Mutational analysis of a nanobody designed against ribosomal protein bL25

The target was the large ribosomal subunit protein bL25, with the sequence: MKNYTFSVNAMYRKKRGTNNSRKIRLKNKFPSVIYGHEPRISIPITLDHDTVFHLQKNKNFYLKNIKIKINLDVYFVKIKNVQWHPFKQKLLHIDFIIINNNTII

The starting nanobody, numbered sequentially along its chain, was: QVQLVESGGGLVQAGGSLRLSCAASGSTSSIFAMGWYRQAPGKQRELVAAIFGYTYTNYADSVKGRFTLSRDNAKNTVYLQMNSLKPEDTAVYYCNVQSNSSYWGQGTQVTVSS

Structure prediction before any mutation:
Amino acid sequence: MKNYTFSVNAMYRKKRGTNNSRKIRLKNKFPSVIYGHEPRISIPITLDHDTVFHLQKNKNFYLKNIKIKINLDVYFVKIKNVQWHPFKQKLLHIDFIIINNNTII
Amino acid sequence: QVQLVESGGGLVQAGGSLRLSCAASGSTSSIFAMGWYRQAPGKQRELVAAIFGYTYTNYADSVKGRFTLSRDNAKNTVYLQMNSLKPEDTAVYYCNVQSNSSYWGQGTQVTVSS
Repeated sequence: MKNYTFSVNAMYRKKRGTNNSRKIRLKNKFPSVIYGHEPRISIPITLDHDTVFHLQKNKNFYLKNIKIKINLDVYFVKIKNVQWHPFKQKLLHIDFIIINNNTII
Repeated sequence: QVQLVESGGGLVQAGGSLRLSCAASGSTSSIFAMGWYRQAPGKQRELVAAIFGYTYTNYADSVKGRFTLSRDNAKNTVYLQMNSLKPEDTAVYYCNVQSNSSYWGQGTQVTVSS
């Protein structure tokens, strides 16, 4: 039986900051972060906006386990926080947290 | 359970080098991150360097260009090469490994004399 309900492809982000975030969003993508266990190690990633916007229409997206695949790396996560644009139906950022079904590197 | 064996700390003159290693054993198949933290007297523990996946590495700004983190996946071992050491690098260095939980080494003292 699968330990996840949703699967999303992502890319690692090498650059951070406001200017890089604006460039990502111009390409119809948005920045996100995966947080590890204590201590809070963070993995900056990029997600495709329309793919995630479609998935989040299912309310289980916020409740169930999500597989994030980045090349050969796989992370099992849950949503911790979601940032929406205040006036548009646009995702700006998602915080994910690692769950107990971590993948082998 | 993951067991960690740290080595490589010690006393060194400013400008010198040290190489730390941390070998993980036990239930290692689900490890997604390995790295090093440090804590100086009177300071909070801070990230020095960590590696995620195969190649994604995060360094503290204060060590970029001087420290290099590498991982031997076959041995589940992470190495921290510390070059151009400064007195400010003096701290206890802790290995951290993350899988279903967070695991810590016992810590190793690094002392950089001027």

All structures and binding outcomes described here were predicted by computation, and none was measured.

The first variant, Gln98Asp/Asn100Arg, altered the binder's CDR3. Gln98 had hydrogen-bonded to the backbone of target His37 and Pro39 and rested against His37 and Ile41, while Asn100 had made a backbone hydrogen bond to His37. Predicted binding deteriorated sharply. No reliable complex emerged, and the loss could not be assigned to either mutation alone.

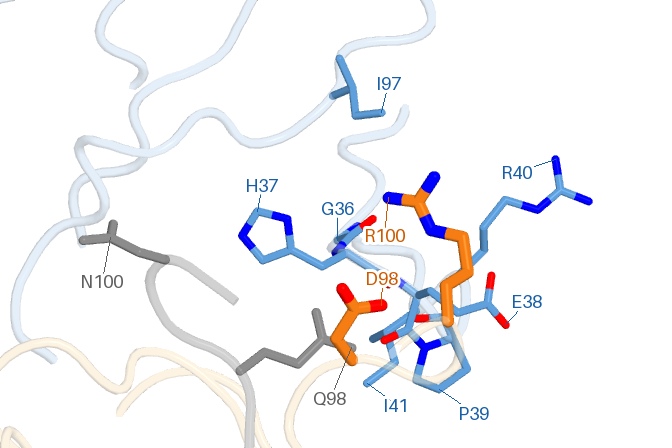
Gln98Asp/Asn100Arg laid onto the earlier pose, with old side chains in gray, new ones in orange and target residues, including His37, Pro39 and Ile41, in blue. Only one of the repeated predictions is pictured each time, with dashes for its possible hydrogen bonds; the text goes by what most predictions agree on, which may be fewer bonds.

Gln98Leu changed only the glutamine that bonded to target His37 and Pro39. Set against the running best, its computed binding was far inferior, and the nanobody could not be placed with confidence. Leucine is similar in size but has no amide, suggesting that the side-chain hydrogen bonds mattered.

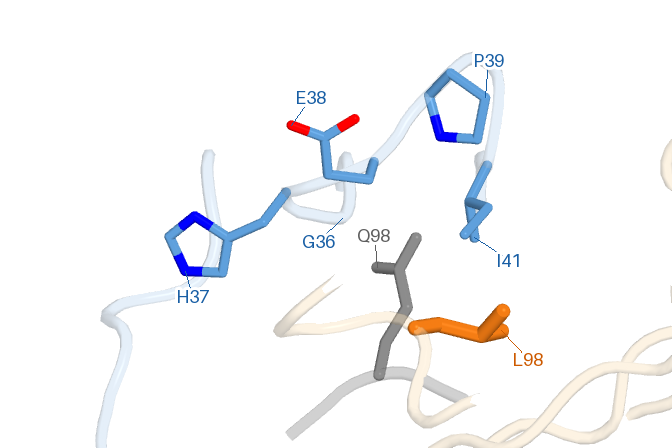
Gln98Leu beside target His37, Pro39 and Ile41.

Gln98Asn/Ser99Gly shortened the same glutamine and replaced binder Ser99, whose backbone bonded to target His37 and Asn102. The variant lost much of its predicted affinity and had no dependable pose. The shorter amide may have fallen short of the target backbone, or glycine may have loosened CDR3.

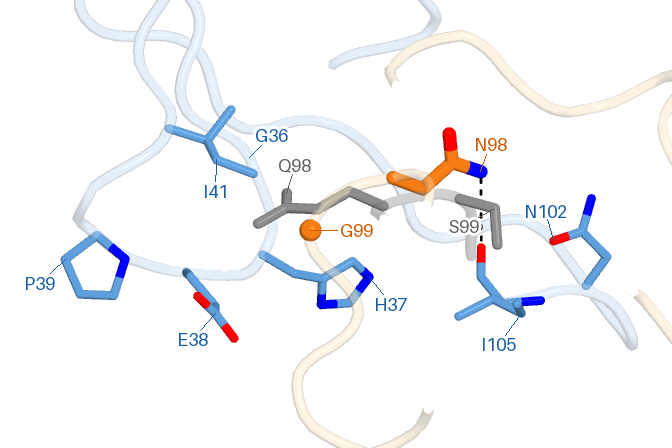
Gln98Asn/Ser99Gly with target His37, Pro39 and Asn102.

Gly53Thr added a side chain in CDR2, where the glycine had only grazed target Asp73 and Tyr75. The prediction was for a poorer binder than the running best. Its placement was uncertain, but a branched residue may have been difficult to fit so close to the target.

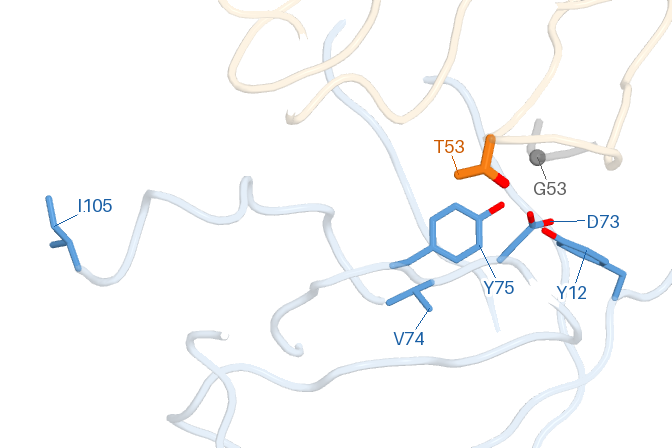
Gly53Thr near target Asp73, Val74 and Tyr75.

Phe32Leu removed the CDR1 ring that lay against target Gly36, His37, Tyr75 and Ile98. Modelled binding was greatly weakened, with no well-defined complex. Leucine is also hydrophobic, so the site probably depended on the breadth or flatness of the ring.

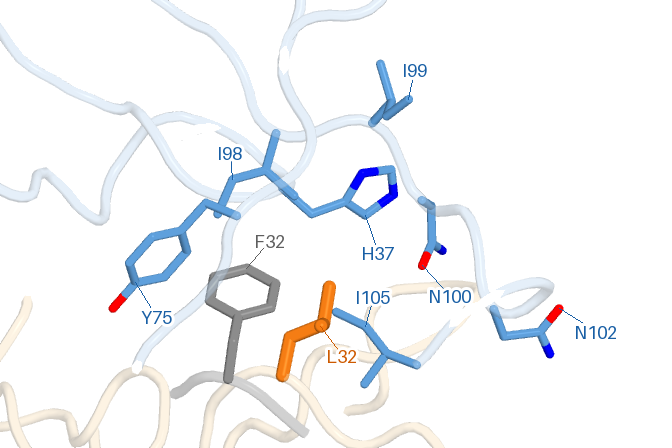
Phe32Leu among target His37, Tyr75 and Ile98.

Tyr54Ile/Tyr56His replaced two CDR2 tyrosines. Tyr54 had made a backbone hydrogen bond to target Asp73, and Tyr56 had touched target Tyr12 and Pro44. The variant was expected to bind more tightly and became the running best. Ile54 kept the backbone bond and added contact with target Leu72, while His56 retained only Tyr12. Elsewhere, binder Ser102 gained a hydrogen bond to target Glu38, binder Arg45 met the like-charged target Arg40, and some packing on target Gly36, Pro39 and Ile41 was lost. The aliphatic pairing with Leu72 plausibly helped, although neither mutation was tested alone.

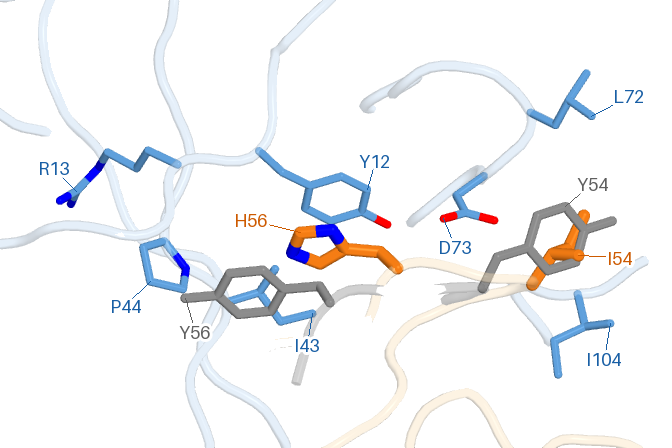
Tyr54Ile/Tyr56His with target Tyr12, Pro44, Leu72 and Asp73.

On this background, Phe52Asn exchanged a CDR2 ring resting on target Ile43 for a small polar group. The predicted consequence was a decline in binding. Asn52 still reached Ile43 in a shifted pose, but an amide was presumably a poorer partner for that hydrophobic side chain.

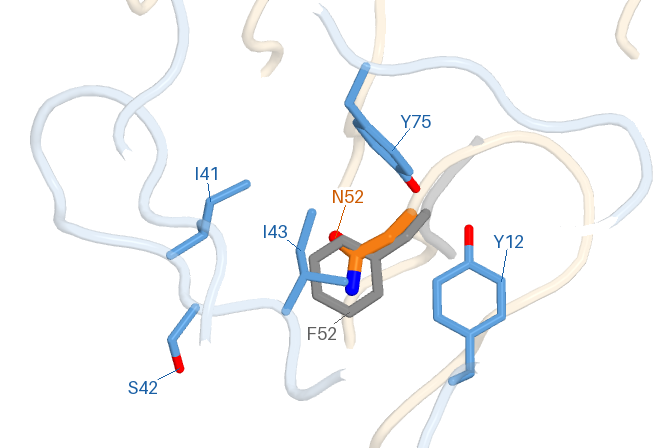
Phe52Asn beside target Ile41, Ser42 and Ile43.

Gly53Lys replaced the binder glycine, which now formed a backbone hydrogen bond to target Tyr75. Compared with the running best, modelled binding was far inferior. Lys53 lay against target Asp73 and Tyr75, but the hydrogen bond was gone and the nanobody had moved. Together with the threonine result, this suggested that the original pose left little room for a side chain.

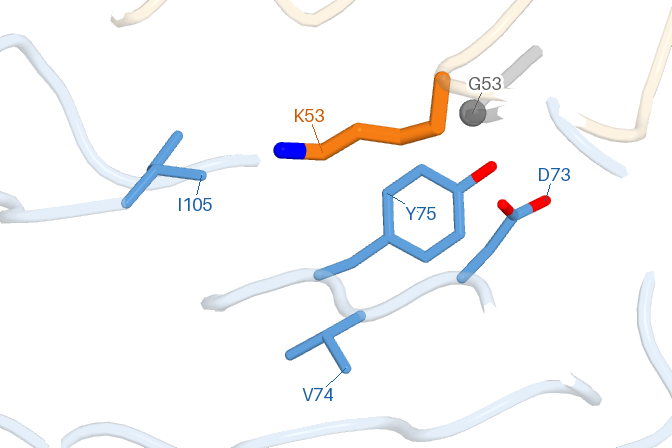
Gly53Lys with target Asp73, Val74 and Tyr75.

Phe32Leu was then repeated in the current background, where the ring contacted target His37, Tyr75 and Ile98. Predicted affinity again fell steeply, and no trustworthy pose was found. The CDR2 mutations had apparently not relieved the dependence on this ring.

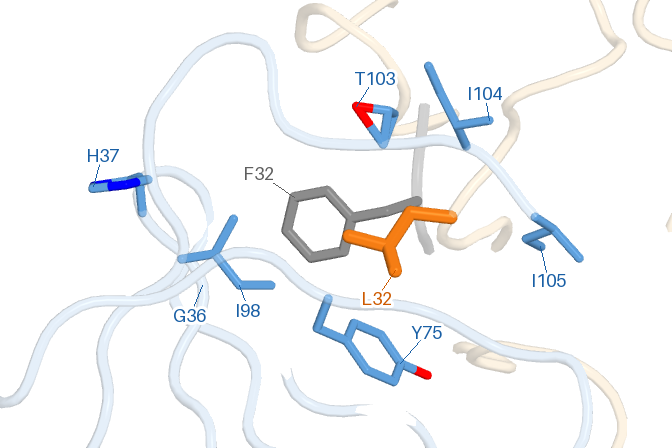
Phe32Leu near target Gly36, His37, Tyr75 and Ile98.

Ser99Tyr enlarged a CDR3 residue whose backbone bonded to target His37. The variant was predicted to be roughly on par with the running best and was not retained. Tyr99 only brushed target His37, Ile98 and Ile99. As the pose shifted, binder Phe32 left His37 for target Ile34, Tyr35 and Gly36, so gains and losses may have balanced.

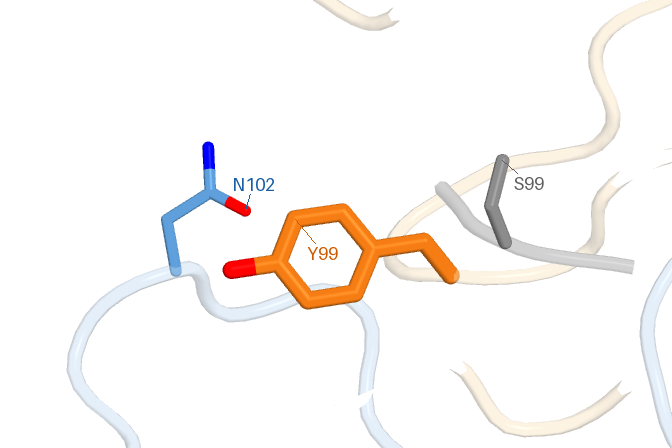
Ser99Tyr with target Asn102.

Ser102Ile removed the hydroxyl of a CDR3 serine that both touched and hydrogen-bonded to target Glu38. Computed binding was much weaker than that of the running best. In an altered pose, Ile102 contacted target His37 and Glu38 without the hydrogen bond, and the bond from binder Gly53 to target Tyr75 was also lost. Nonpolar bulk seemed a poor substitute for a small polar group beside the carboxylate.

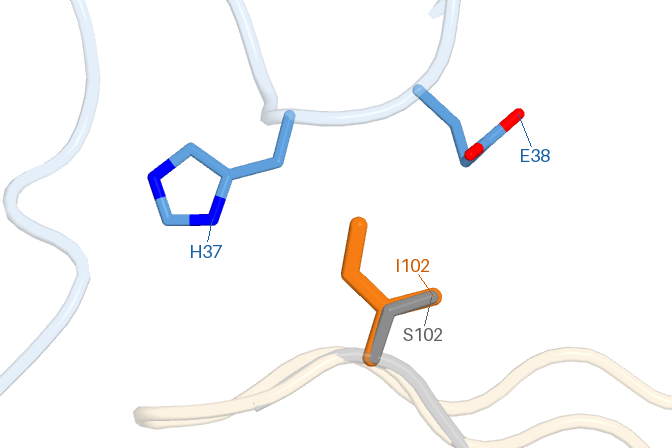
Ser102Ile beside target His37 and Glu38, with the old binder laid onto the new pose.

Ser102Thr kept a hydroxyl at the position facing target Glu38 and added a methyl group. This variant was expected to bind far less tightly, and its arrangement on the target was unresolved. A hydroxyl alone was thus insufficient. Threonine and isoleucine both branch at the beta carbon, which this position may not accommodate.

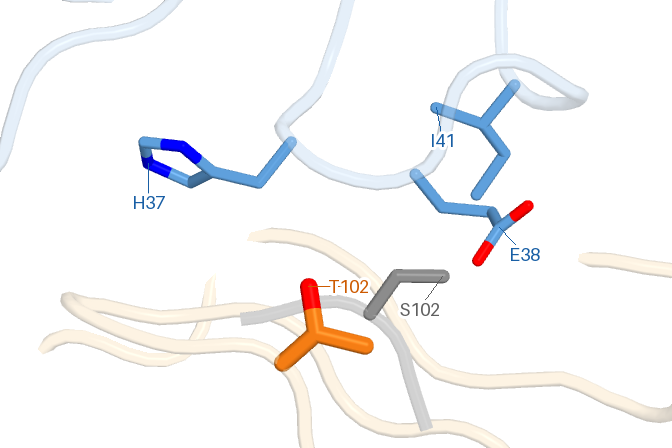
Ser102Thr near target His37, Glu38 and Ile41.

Ile54Arg/Gln98Arg introduced two positive charges into the binder. Ile54 had engaged target Leu72 and Asp73, while Gln98 had bonded to the backbone of target His37 and touched Ile41. Predicted binding deteriorated severely, leaving no credible pose. This agreed with the earlier losses on replacing Gln98, although either arginine could have been responsible.

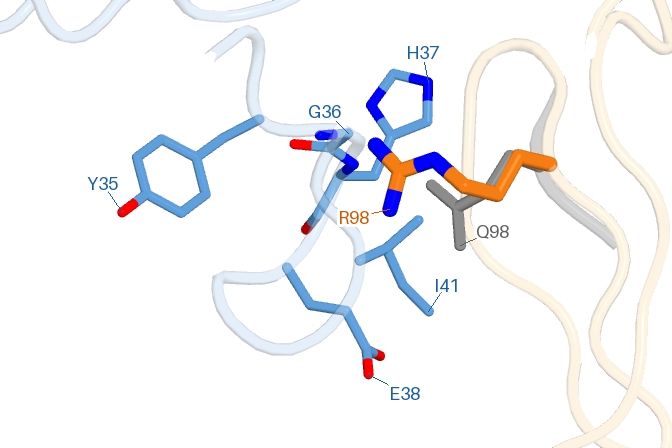
Gln98Arg laid onto the earlier pose, with target His37, Glu38 and Ile41.

Ser101Thr modified a CDR3 residue in only marginal contact with target His37. Against the running best, its computed binding proved inferior. Thr101 remained peripheral, but the pose changed, with binder Tyr37 moving from target Ile41 to Pro39. The local contacts did not explain the decline.

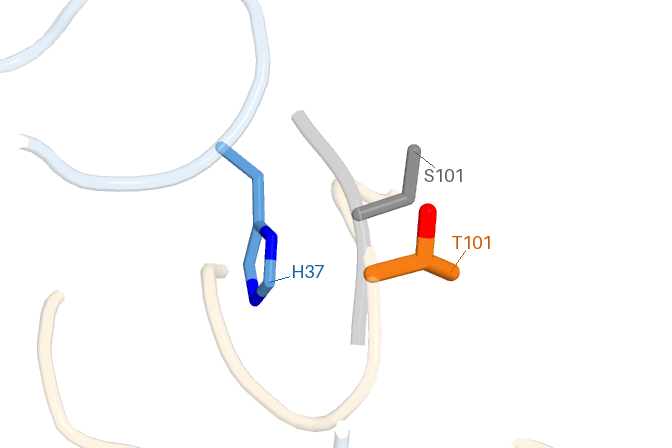
Ser101Thr beside target His37.

Phe52Leu/Ser102Arg replaced the binder's ring on target Ile43 and its serine bonded to target Glu38. The variant suffered a large loss of predicted affinity and could not be positioned reliably. Arginine might in principle pair with glutamate, but its bulk, the missing ring, or both may have outweighed any attraction.

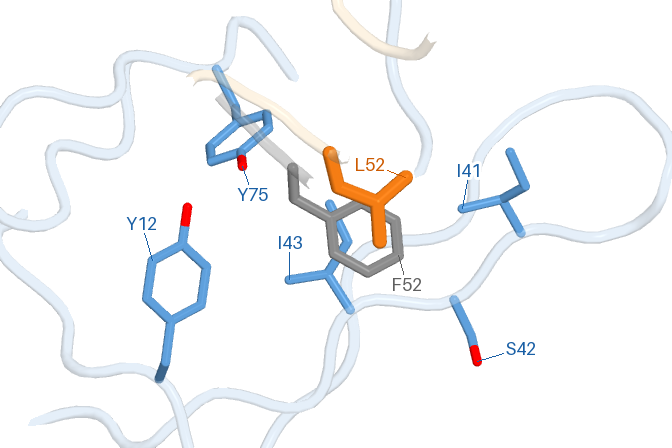
Phe52Leu with target Tyr12, Ile41 and Ile43.

Thr55Ser removed a methyl group from a CDR2 residue that had no persistent contact with the target. The variant was predicted to be a better binder and became the running best. Ser55 likewise made no lasting contact, and binder Arg45 ceased to pack against target Arg40. These contacts offered no clear reason for the gain.

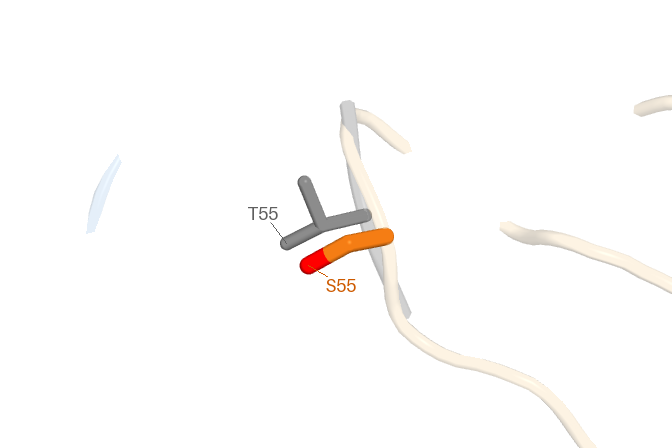
Thr55Ser, with no target residue close enough to be drawn.

Ile54Phe placed a ring where the binder's isoleucine touched target Leu72 and bonded through its backbone to Asp73. Modelled binding was weakened relative to the running best. Phe54 kept both interactions, while binder Trp104 lost contact with target Ile41 and binder Asn100 gained a backbone bond to target His37. As the earlier improvement had included removing a tyrosine here, an aliphatic residue may suit this position better than an aromatic one.

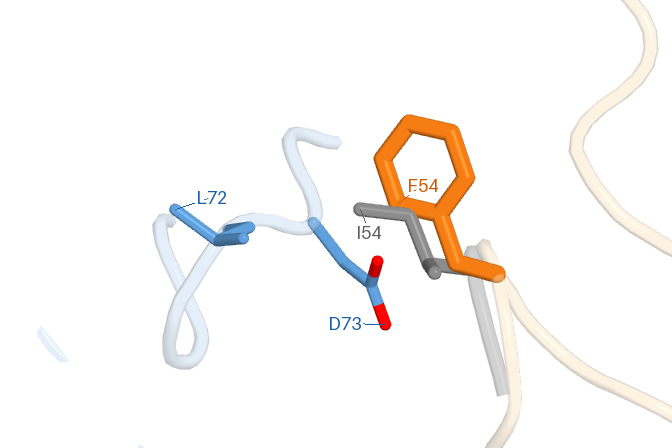
Ile54Phe beside target Leu72 and Asp73.

Asn58Gln lengthened a CDR2 side chain that had only skimmed target Arg13, Lys14 and Pro44. The variant was expected to bind more tightly than the running best, and the mutation was kept. Gln58 settled against Pro44, and binder Arg45 again packed against target Arg40. The additional methylene probably supplied the reach needed to meet the proline ring.

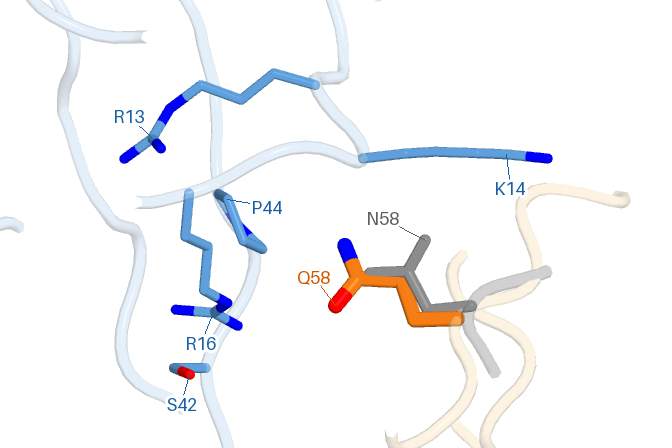
Asn58Gln with target Arg13, Lys14 and Pro44.

The best design overall carried Tyr54Ile/Thr55Ser/Tyr56His/Asn58Gln, all in CDR2. It was predicted to bind far better than the starting nanobody, with a confidently modelled interface. Its sequence was: QVQLVESGGGLVQAGGSLRLSCAASGSTSSIFAMGWYRQAPGKQRELVAAIFGISHTQYADSVKGRFTLSRDNAKNTVYLQMNSLKPEDTAVYYCNVQSNSSYWGQGTQVTVSS

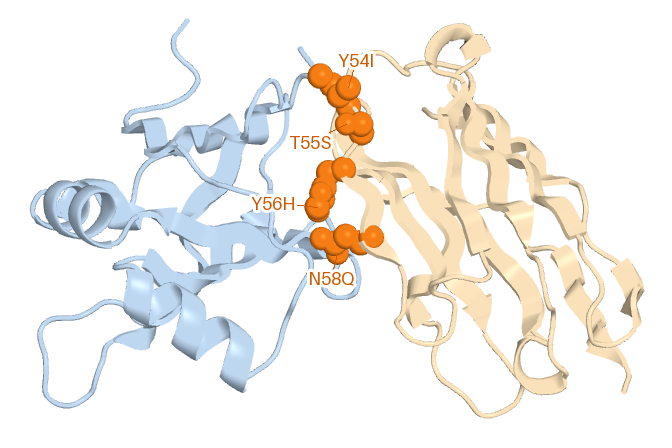
The final complex, with the target in pale blue, the binder in pale orange and side chains that differ from the start as orange spheres.

Taken together, the predictions favored a binder that met the target's His37–Glu38 loop with closely fitted polar groups and covered the neighboring surface with hydrophobic ones. In CDR3, this meant glutamine at 98 to bond to the target backbone and serine at 102 to bond to Glu38, whereas position 99 tolerated tyrosine. Phenylalanine was preferred at binder position 32, against target His37, Tyr75 and Ile98, and at 52, against target Ile43. Glycine was preferred at 53, where the binder backbone bonded to target Tyr75. The binder's framework residues Tyr37, Arg45 and Trp104 also lay in the interface but were never varied.

In the rest of CDR2, the predictions favored isoleucine at 54 against target Leu72 in combination with histidine at 56 against target Tyr12 and Lys14, along with serine at 55 and a glutamine at 58 long enough to reach target Pro44. They argued against removing the binder's rings at 32 or 52, adding a side chain at 53, placing an aromatic residue at 54, replacing Gln98, and introducing beta-branched residues at 101 or 102, even where the substitution appeared conservative.